# Editing a minibinder against bacterial N5-carboxyaminoimidazole ribonucleotide mutase

Target, N5-carboxyaminoimidazole ribonucleotide mutase: MKVTLLLGSKTDTEHAQKIAAILKEFSVPSHILVASAHKVPEKVMEIVEELNAEKEPQVIITIAGMSNGLGGVVAGSSAHPVITCPPAQSLEEYQVDLHSSLRMPGDVPVMTVLHPKNAALAAVRILAESDPALQERVREYIKRMKEQY

Starting binder: QNRYFTKEFAKSLLKYFEAFYRLYKEKAEKEKNKKLAELYNQAAERDLKMFRAFFKYFEEFFKKQ

This is the structural model for those sequences.
Amino acid sequence: MKVTLLLGSKTDTEHAQKIAAILKEFSVPSHILVASAHKVPEKVMEIVEELNAEKEPQVIITIAGMSNGLGGVVAGSSAHPVITCPPAQSLEEYQVDLHSSLRMPGDVPVMTVLHPKNAALAAVRILAESDPALQERVREYIKRMKEQY
Amino acid sequence: QNRYFTKEFAKSLLKYFEAFYRLYKEKAEKEKNKKLAELYNQAAERDLKMFRAFFKYFEEFFKKQ
């Protein structure tokens, strides 16, 4: 199993690293790839085609700011679940990002998760449906989290 | 070979970029907050670039059909 973190720009690497750190806590392998969909759309499509050919359980997390066209392009062609996690840092940026993230056309099943930790946890939950050991780690995480309150 | 594109899907995606370009331009024009208006213009510019890039990509893709 793995999670691919697909960034529209290398300037979003720190946002991606927050997600990767949580995935590491669950022992879920992750890889950061950068591909600008508006400059090199063929590279984005090649990446999706390569990931579709792989049979292991996967989740793709897309990270692009201002407008979430990358998430739509990937989710429209991916055989793997796609979560978009825009790198927004303010209420104003969220207001802009949410329109393109949530108003996808039919046949484009993107899932939007705004908080980077929650994007990682959502990806883990998806992968855990086919991995009993990972699902046990999820159950233990939930127990520890609730004991803090 | 797995081909994940129909002409209908490509058309739908291009319409999405065009629609959000128009939406964000309209929001930028009506927005009184300077910071937010600039963010809307940046988003509109991104969707225009996406439209142009994927229009060219799909045009070449379907020529090979």

All structures and binding outcomes described here were computed, and none was measured.

## Candidate 1: K27F + F54L

When K27F + F54L was modeled, the complex was less stable than with the starting design. In the binder's first helix, F27 lay against target H99, as the lysine had. In the second helix, F54 had covered target A37, P41, M45 and V73, whereas leucine only grazed P41 and V73. Underfilling this largely hydrophobic patch was a plausible cost, though the pair did not separate the edits.

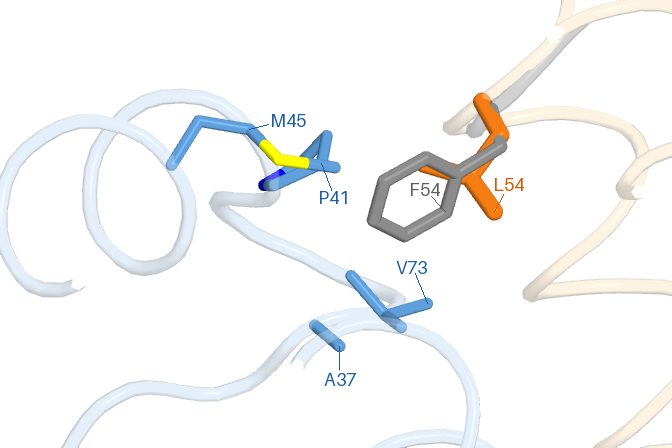
F54L beside target A37, P41, M45 and V73, with the old side chain gray, the new one orange and target residues blue. Dashes in these pictures mark polar contacts in a single prediction; the discussion ignores those that don't recur across predictions.

## Candidate 2: R46E

Once R46E was introduced, predicted binding was neither tighter nor weaker. The arginine, in the second helix, had rested against target loop residues H38 and S67 and hydrogen-bonded to the backbone of G65. Glutamate instead formed a hydrogen bond to target H38, which may have offset those losses.

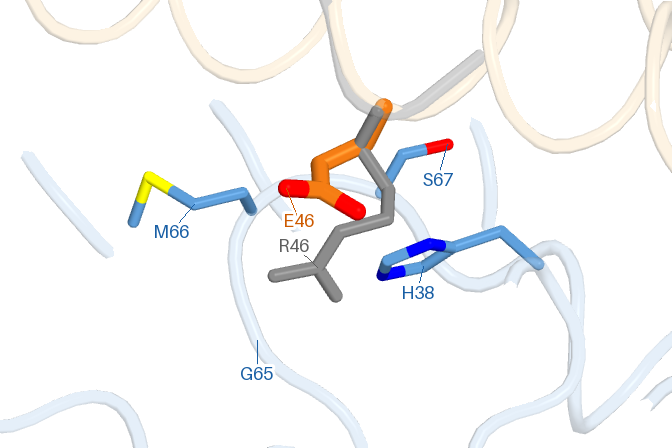
R46E with target H38, G65, M66 and S67.

## Candidate 3: Y16Q + D47T

The model suggested that Y16Q + D47T left affinity about where it was. Y16, in the first helix, had hydrogen-bonded to the backbone of target S100 and lain against M104 and P105. Glutamine kept the P105 contact and bonded to the backbone of target R103 instead. On the second helix, T47 preserved the aspartate's hydrogen bond to target S67. Both positions still had a polar partner, which probably explained the tolerance.

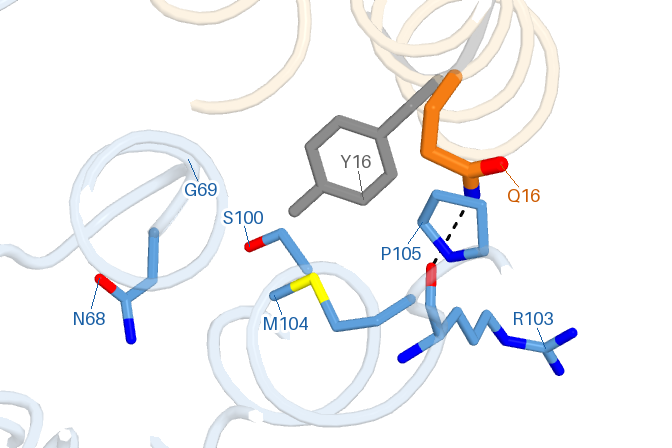
Y16Q with target S100, R103, M104 and P105.

## Candidate 4: S12D

Carrying S12D, the modeled complex appeared about as stable as that of the best design so far. The first-helix serine had only brushed target P105, and aspartate found no lasting partner, so there seemed to be little to lose.

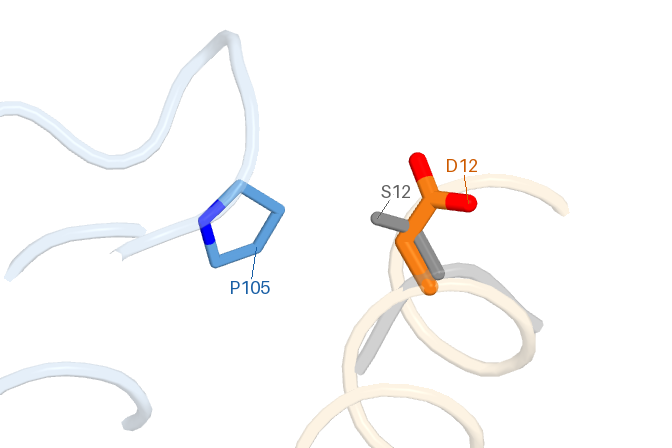
S12D near target P105.

## Candidate 5: A53L

When A53L was modeled, the complex was destabilized. The second-helix alanine had sat against target H38 and P41. Leucine kept both and reached K39 too, but binder Q42 lost target M66 and binder R46 lost target S67. I suspect the larger side chain nudged the helix away from that target loop.

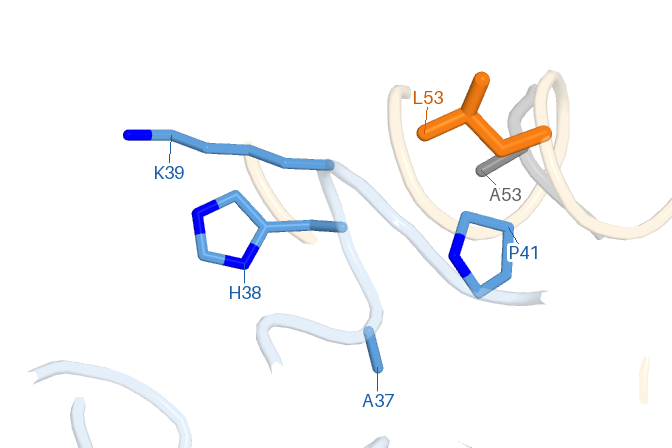
A53L with target A37, H38, K39 and P41.

## Candidate 6: S12I + A43V

With S12I + A43V introduced, the design became a weaker binder in the prediction. I12 made firmer contact with target P105 than serine had. In the second helix, V43 extended the alanine's contact with target M66 to S67 and V96, while binder Y24 lost its packing against target S100. A branched side chain might have crowded position 43, but either edit could have been responsible.

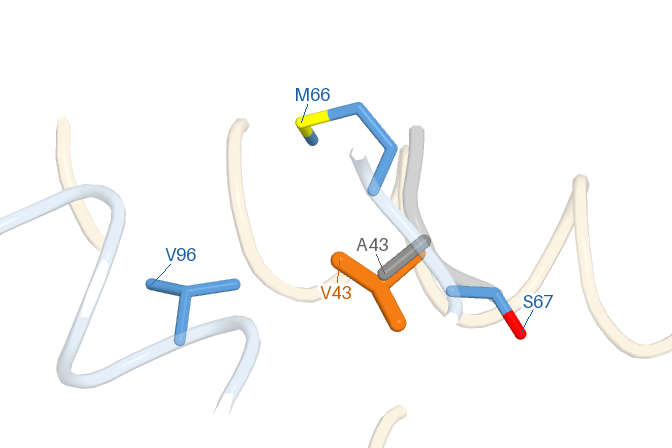
A43V with target M66, S67 and V96.

## Candidate 7: F54L

The model suggested that F54L alone lowered affinity. Leucine held on to target V73 but gave up the phenylalanine's contacts with A37, P41 and M45. Small gains elsewhere, such as binder F17 reaching target V73, came with losses, including binder L13 leaving that same valine. This edit was thus enough to account for the direction of candidate 1, and the patch seemed to need a broader side chain.

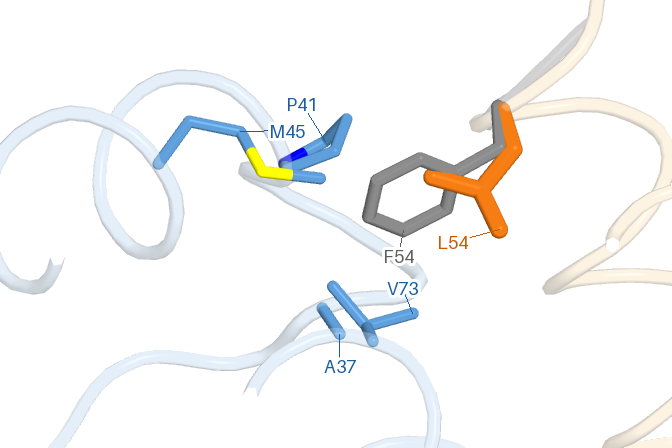
F54L with target A37, P41, M45 and V73.

## Candidate 8: N33Y + A43Y

Carrying N33Y + A43Y, the predicted complex appeared less stable than that of the best design so far, still the starting sequence. Position 33, in a binder loop, stayed off the target with either residue. Y43 kept target M66, added S67, V96 and D97, and hydrogen-bonded to D97. However, binder L23, Y24 and L36 lost packing against target H99, S100 and E92, respectively. As with valine, bulk at 43 may have disturbed the surrounding fit, though again it was not tested alone.

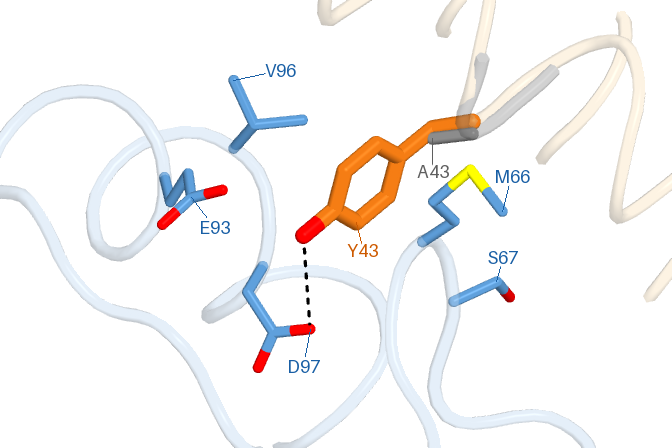
A43Y with target M66, S67, V96 and D97.

## Candidate 9: N2H

When N2H was modeled, the stability of the complex was essentially unaffected. The asparagine, in the binder's N-terminal loop, had just skimmed target E49, and histidine made no persistent contact. The position appeared to contribute little.

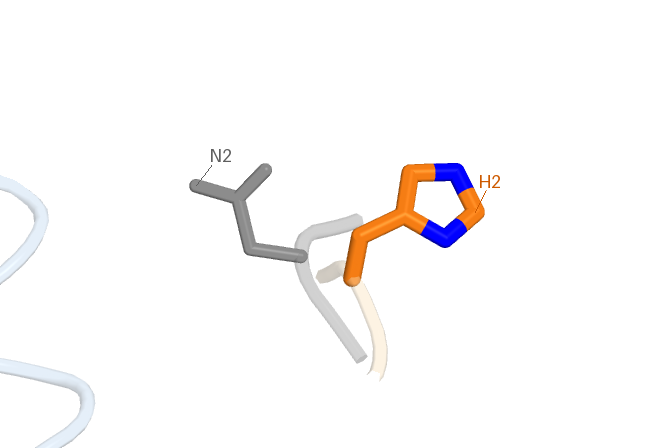
N2H, with no target residue close enough to draw.

## Candidate 10: F20M

Once F20M was introduced, the design was predicted to bind more tightly. In the first helix, methionine met the same target residues as phenylalanine: H99, S100 and R103. The differences lay around it. Binder Y16 and L23 both gained target R103, and binder F9 gained target V108, although binder Y4 lost target N52 and S77. A slimmer, flexible side chain may have let the helix settle closer to the loop bearing R103. This became the best design so far, and F20M was carried forward.

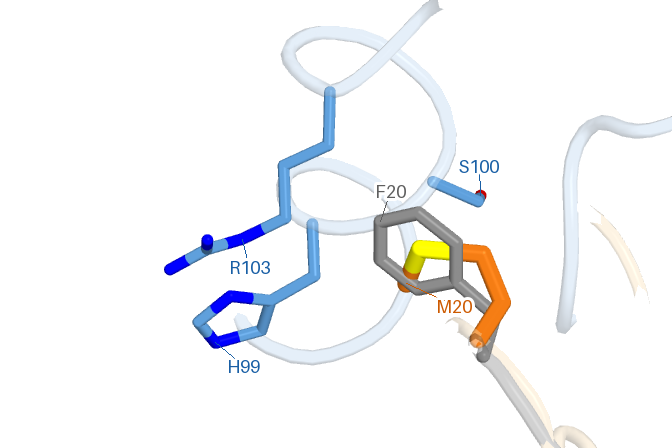
F20M with target H99, S100 and R103.

## Candidate 11: Y16T + L23Y

The model suggested that Y16T + L23Y left affinity far below that of the F20M design. T16 still touched target M104 and P105, but lacked the tyrosine's contact with R103 and its hydrogen bond to the S100 backbone. Further along the first helix, Y23 gained a hydrogen bond to target H99 but lost the leucine's contact with R103. Binder M20 also lost target S100, and binder Y24 and K27 lost target H99.

Much of this helix's grip had loosened. Threonine may have been too short to bond to the target backbone as tyrosine and glutamine had, or Y23 may have displaced its neighbors.

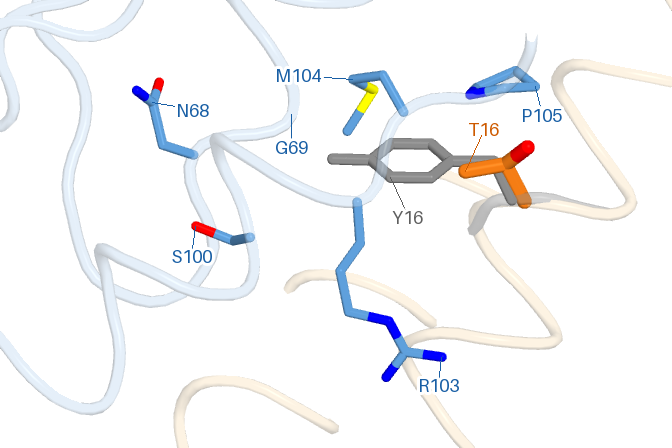
Y16T with target S100, R103, M104 and P105.

## Candidate 12: R3W + S12N

Carrying R3W + S12N, the computed complex appeared about as stable as that of the best design so far. R3, in the N-terminal loop, had lain against target E49, and tryptophan gave that up without finding another partner. N12 brushed target P105 much as serine had. Both positions seemed peripheral.

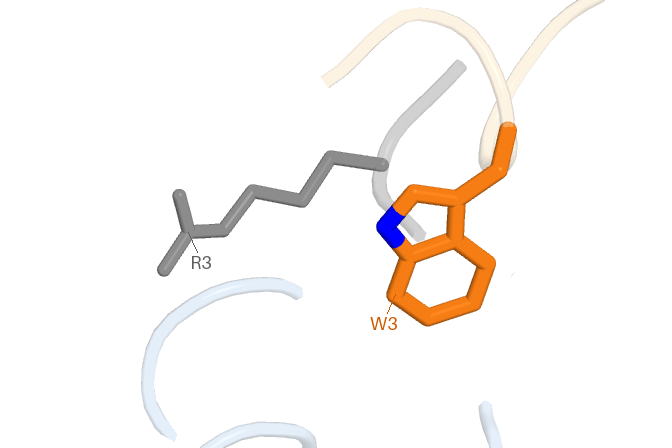
R3W, with the old binder overlaid on the new pose and no target residue close enough to draw.

## Candidate 13: K35R

When K35R was modeled, the complex was about as stable as before. The second-helix lysine had not engaged the target, and arginine only just reached target E93. The charges were complementary, but so glancing a contact was probably worth little.

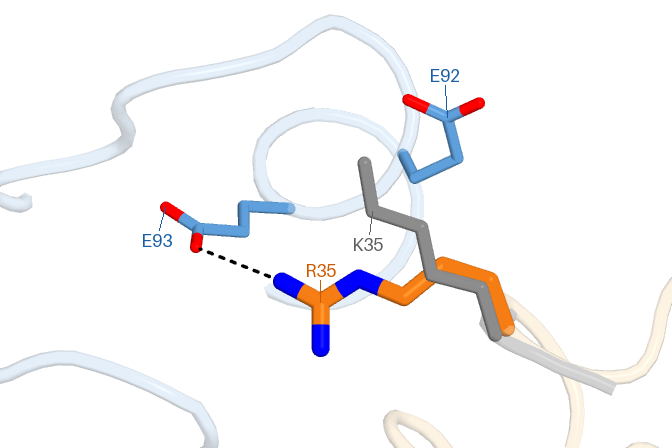
K35R near target E92 and E93.

## Candidate 14: F9T + F54W

With F9T + F54W introduced, the design became a tighter binder in the model. Tryptophan retained the phenylalanine's packing against target P41, M45 and V73 and formed a hydrogen bond to the backbone of A37. Its indole offered both a broad face and an NH donor, which suited a hydrophobic patch bordered by a loop carbonyl.

In the first helix, T9 only grazed target G76, D107 and V108, where F9 had rested on G76 and V108. Binder F5 gained target G76 and S77, perhaps using the vacated room, and binder Y4 regained target N52. Neither edit was tested alone, so the credit belonged to the pair. Both joined F20M in the new best design so far.

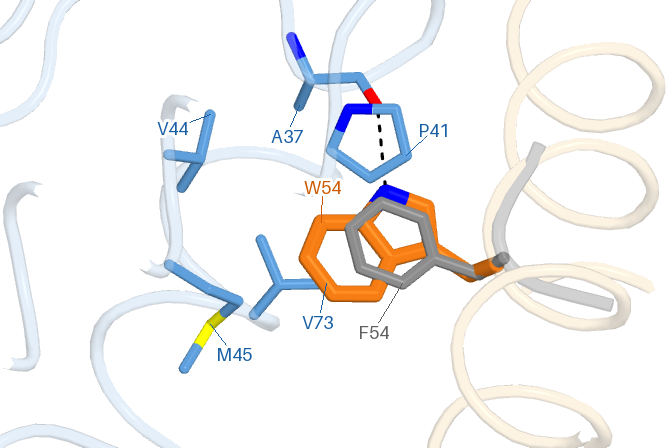
F54W with target A37, P41, M45 and V73.

## Candidate 15: Y24F + K49E

The model suggested that Y24F + K49E left affinity roughly unchanged from candidate 14. In the first helix, F24 lost the tyrosine's hydrogen bonds to the backbones of target V96 and S100, but its ring still lay against V96, H99 and S100. In the second helix, E49 touched target H38 as the lysine had. Binder Y16 and M20 shed some packing around target S100. Unless the edits offset each other, neither the hydroxyl at 24 nor the positive charge at 49 was essential.

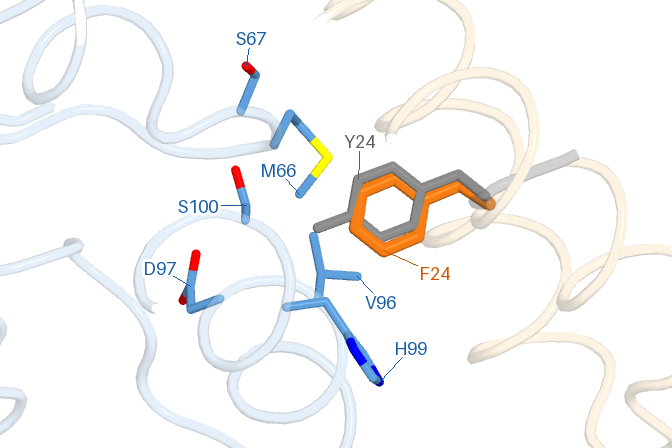
Y24F with target V96, H99 and S100.

## Candidate 16: E60K

Carrying E60K, the modeled complex appeared about as stable as that of the best design so far. Neither glutamate nor lysine at this second-helix position engaged the target, consistent with an indifference to charge there.

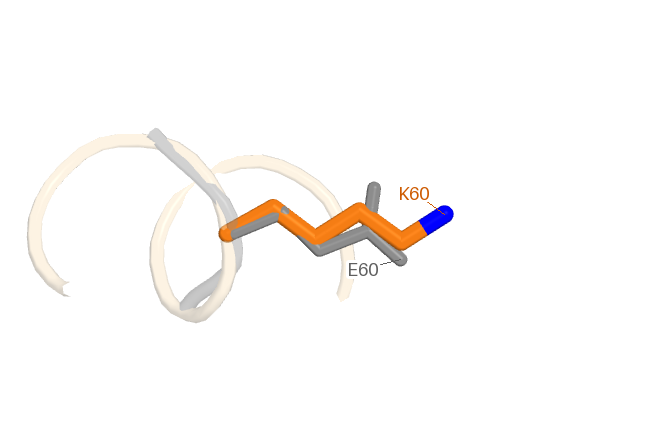
E60K, with no target residue close enough to draw.

## Candidate 17: Y24D + R46Q

When Y24D + R46Q was modeled, the complex was destabilized. The short, charged aspartate lost all of the tyrosine's packing and hydrogen bonding along target V96, H99 and S100. Q46 only skimmed target H38, M66 and S67, where arginine had rested against H38 and S67. Since glutamate at 46 and phenylalanine at 24 had been tolerated, losing the ring was the likelier cause, although it was not isolated.

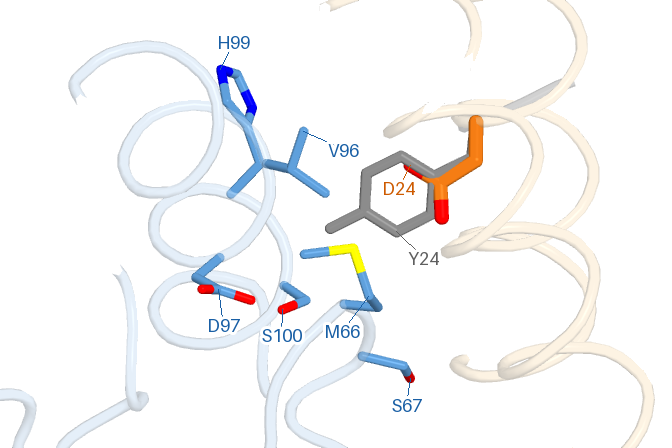
Y24D with target V96, H99 and S100.

## The final design

The best design overall was candidate 14, carrying F9T + F20M + F54W. It was predicted to bind far better than the starting design, and its interface was modeled with confidence.

Final binder: QNRYFTKETAKSLLKYFEAMYRLYKEKAEKEKNKKLAELYNQAAERDLKMFRAWFKYFEEFFKKQ

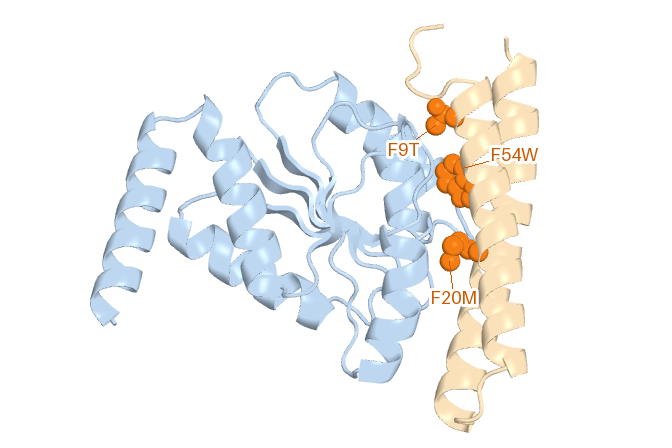
The final complex, with the target pale blue, the binder pale orange and the side chains that differ from the start as orange spheres.

## What the predictions favored for this target

On the binder's second helix, the predictions favored a large aromatic at 54 to cover target P41, M45 and V73. Tryptophan, introduced alongside T9, also bonded to the backbone of target A37, whereas leucine seemed too small. Binder M50 and Y57 flanked this site, and F5, L13 and F17 added hydrophobic contact with target V73, though none of these was varied.

Along target V96 to P105, the first helix did best with flexible methionine at 20. The results also pointed to an aromatic ring at 24 and a side chain at 16 long enough to hydrogen-bond to the target backbone. Near target H38 and S67, polar residues served at binder 46 and 47, with no clear need for a particular charge.

The predictions argued against leucine at 53 or 54 and, less directly, against bulk at 43, aspartate at 24 and the Y16T + L23Y pair. Edits at the fringe, such as N2H, S12D, K35R and E60K, made little difference. An edited residue that reached more of the target often did so while its neighbors lost contact, so the fit of the whole helix appeared to matter more than the reach of one side chain.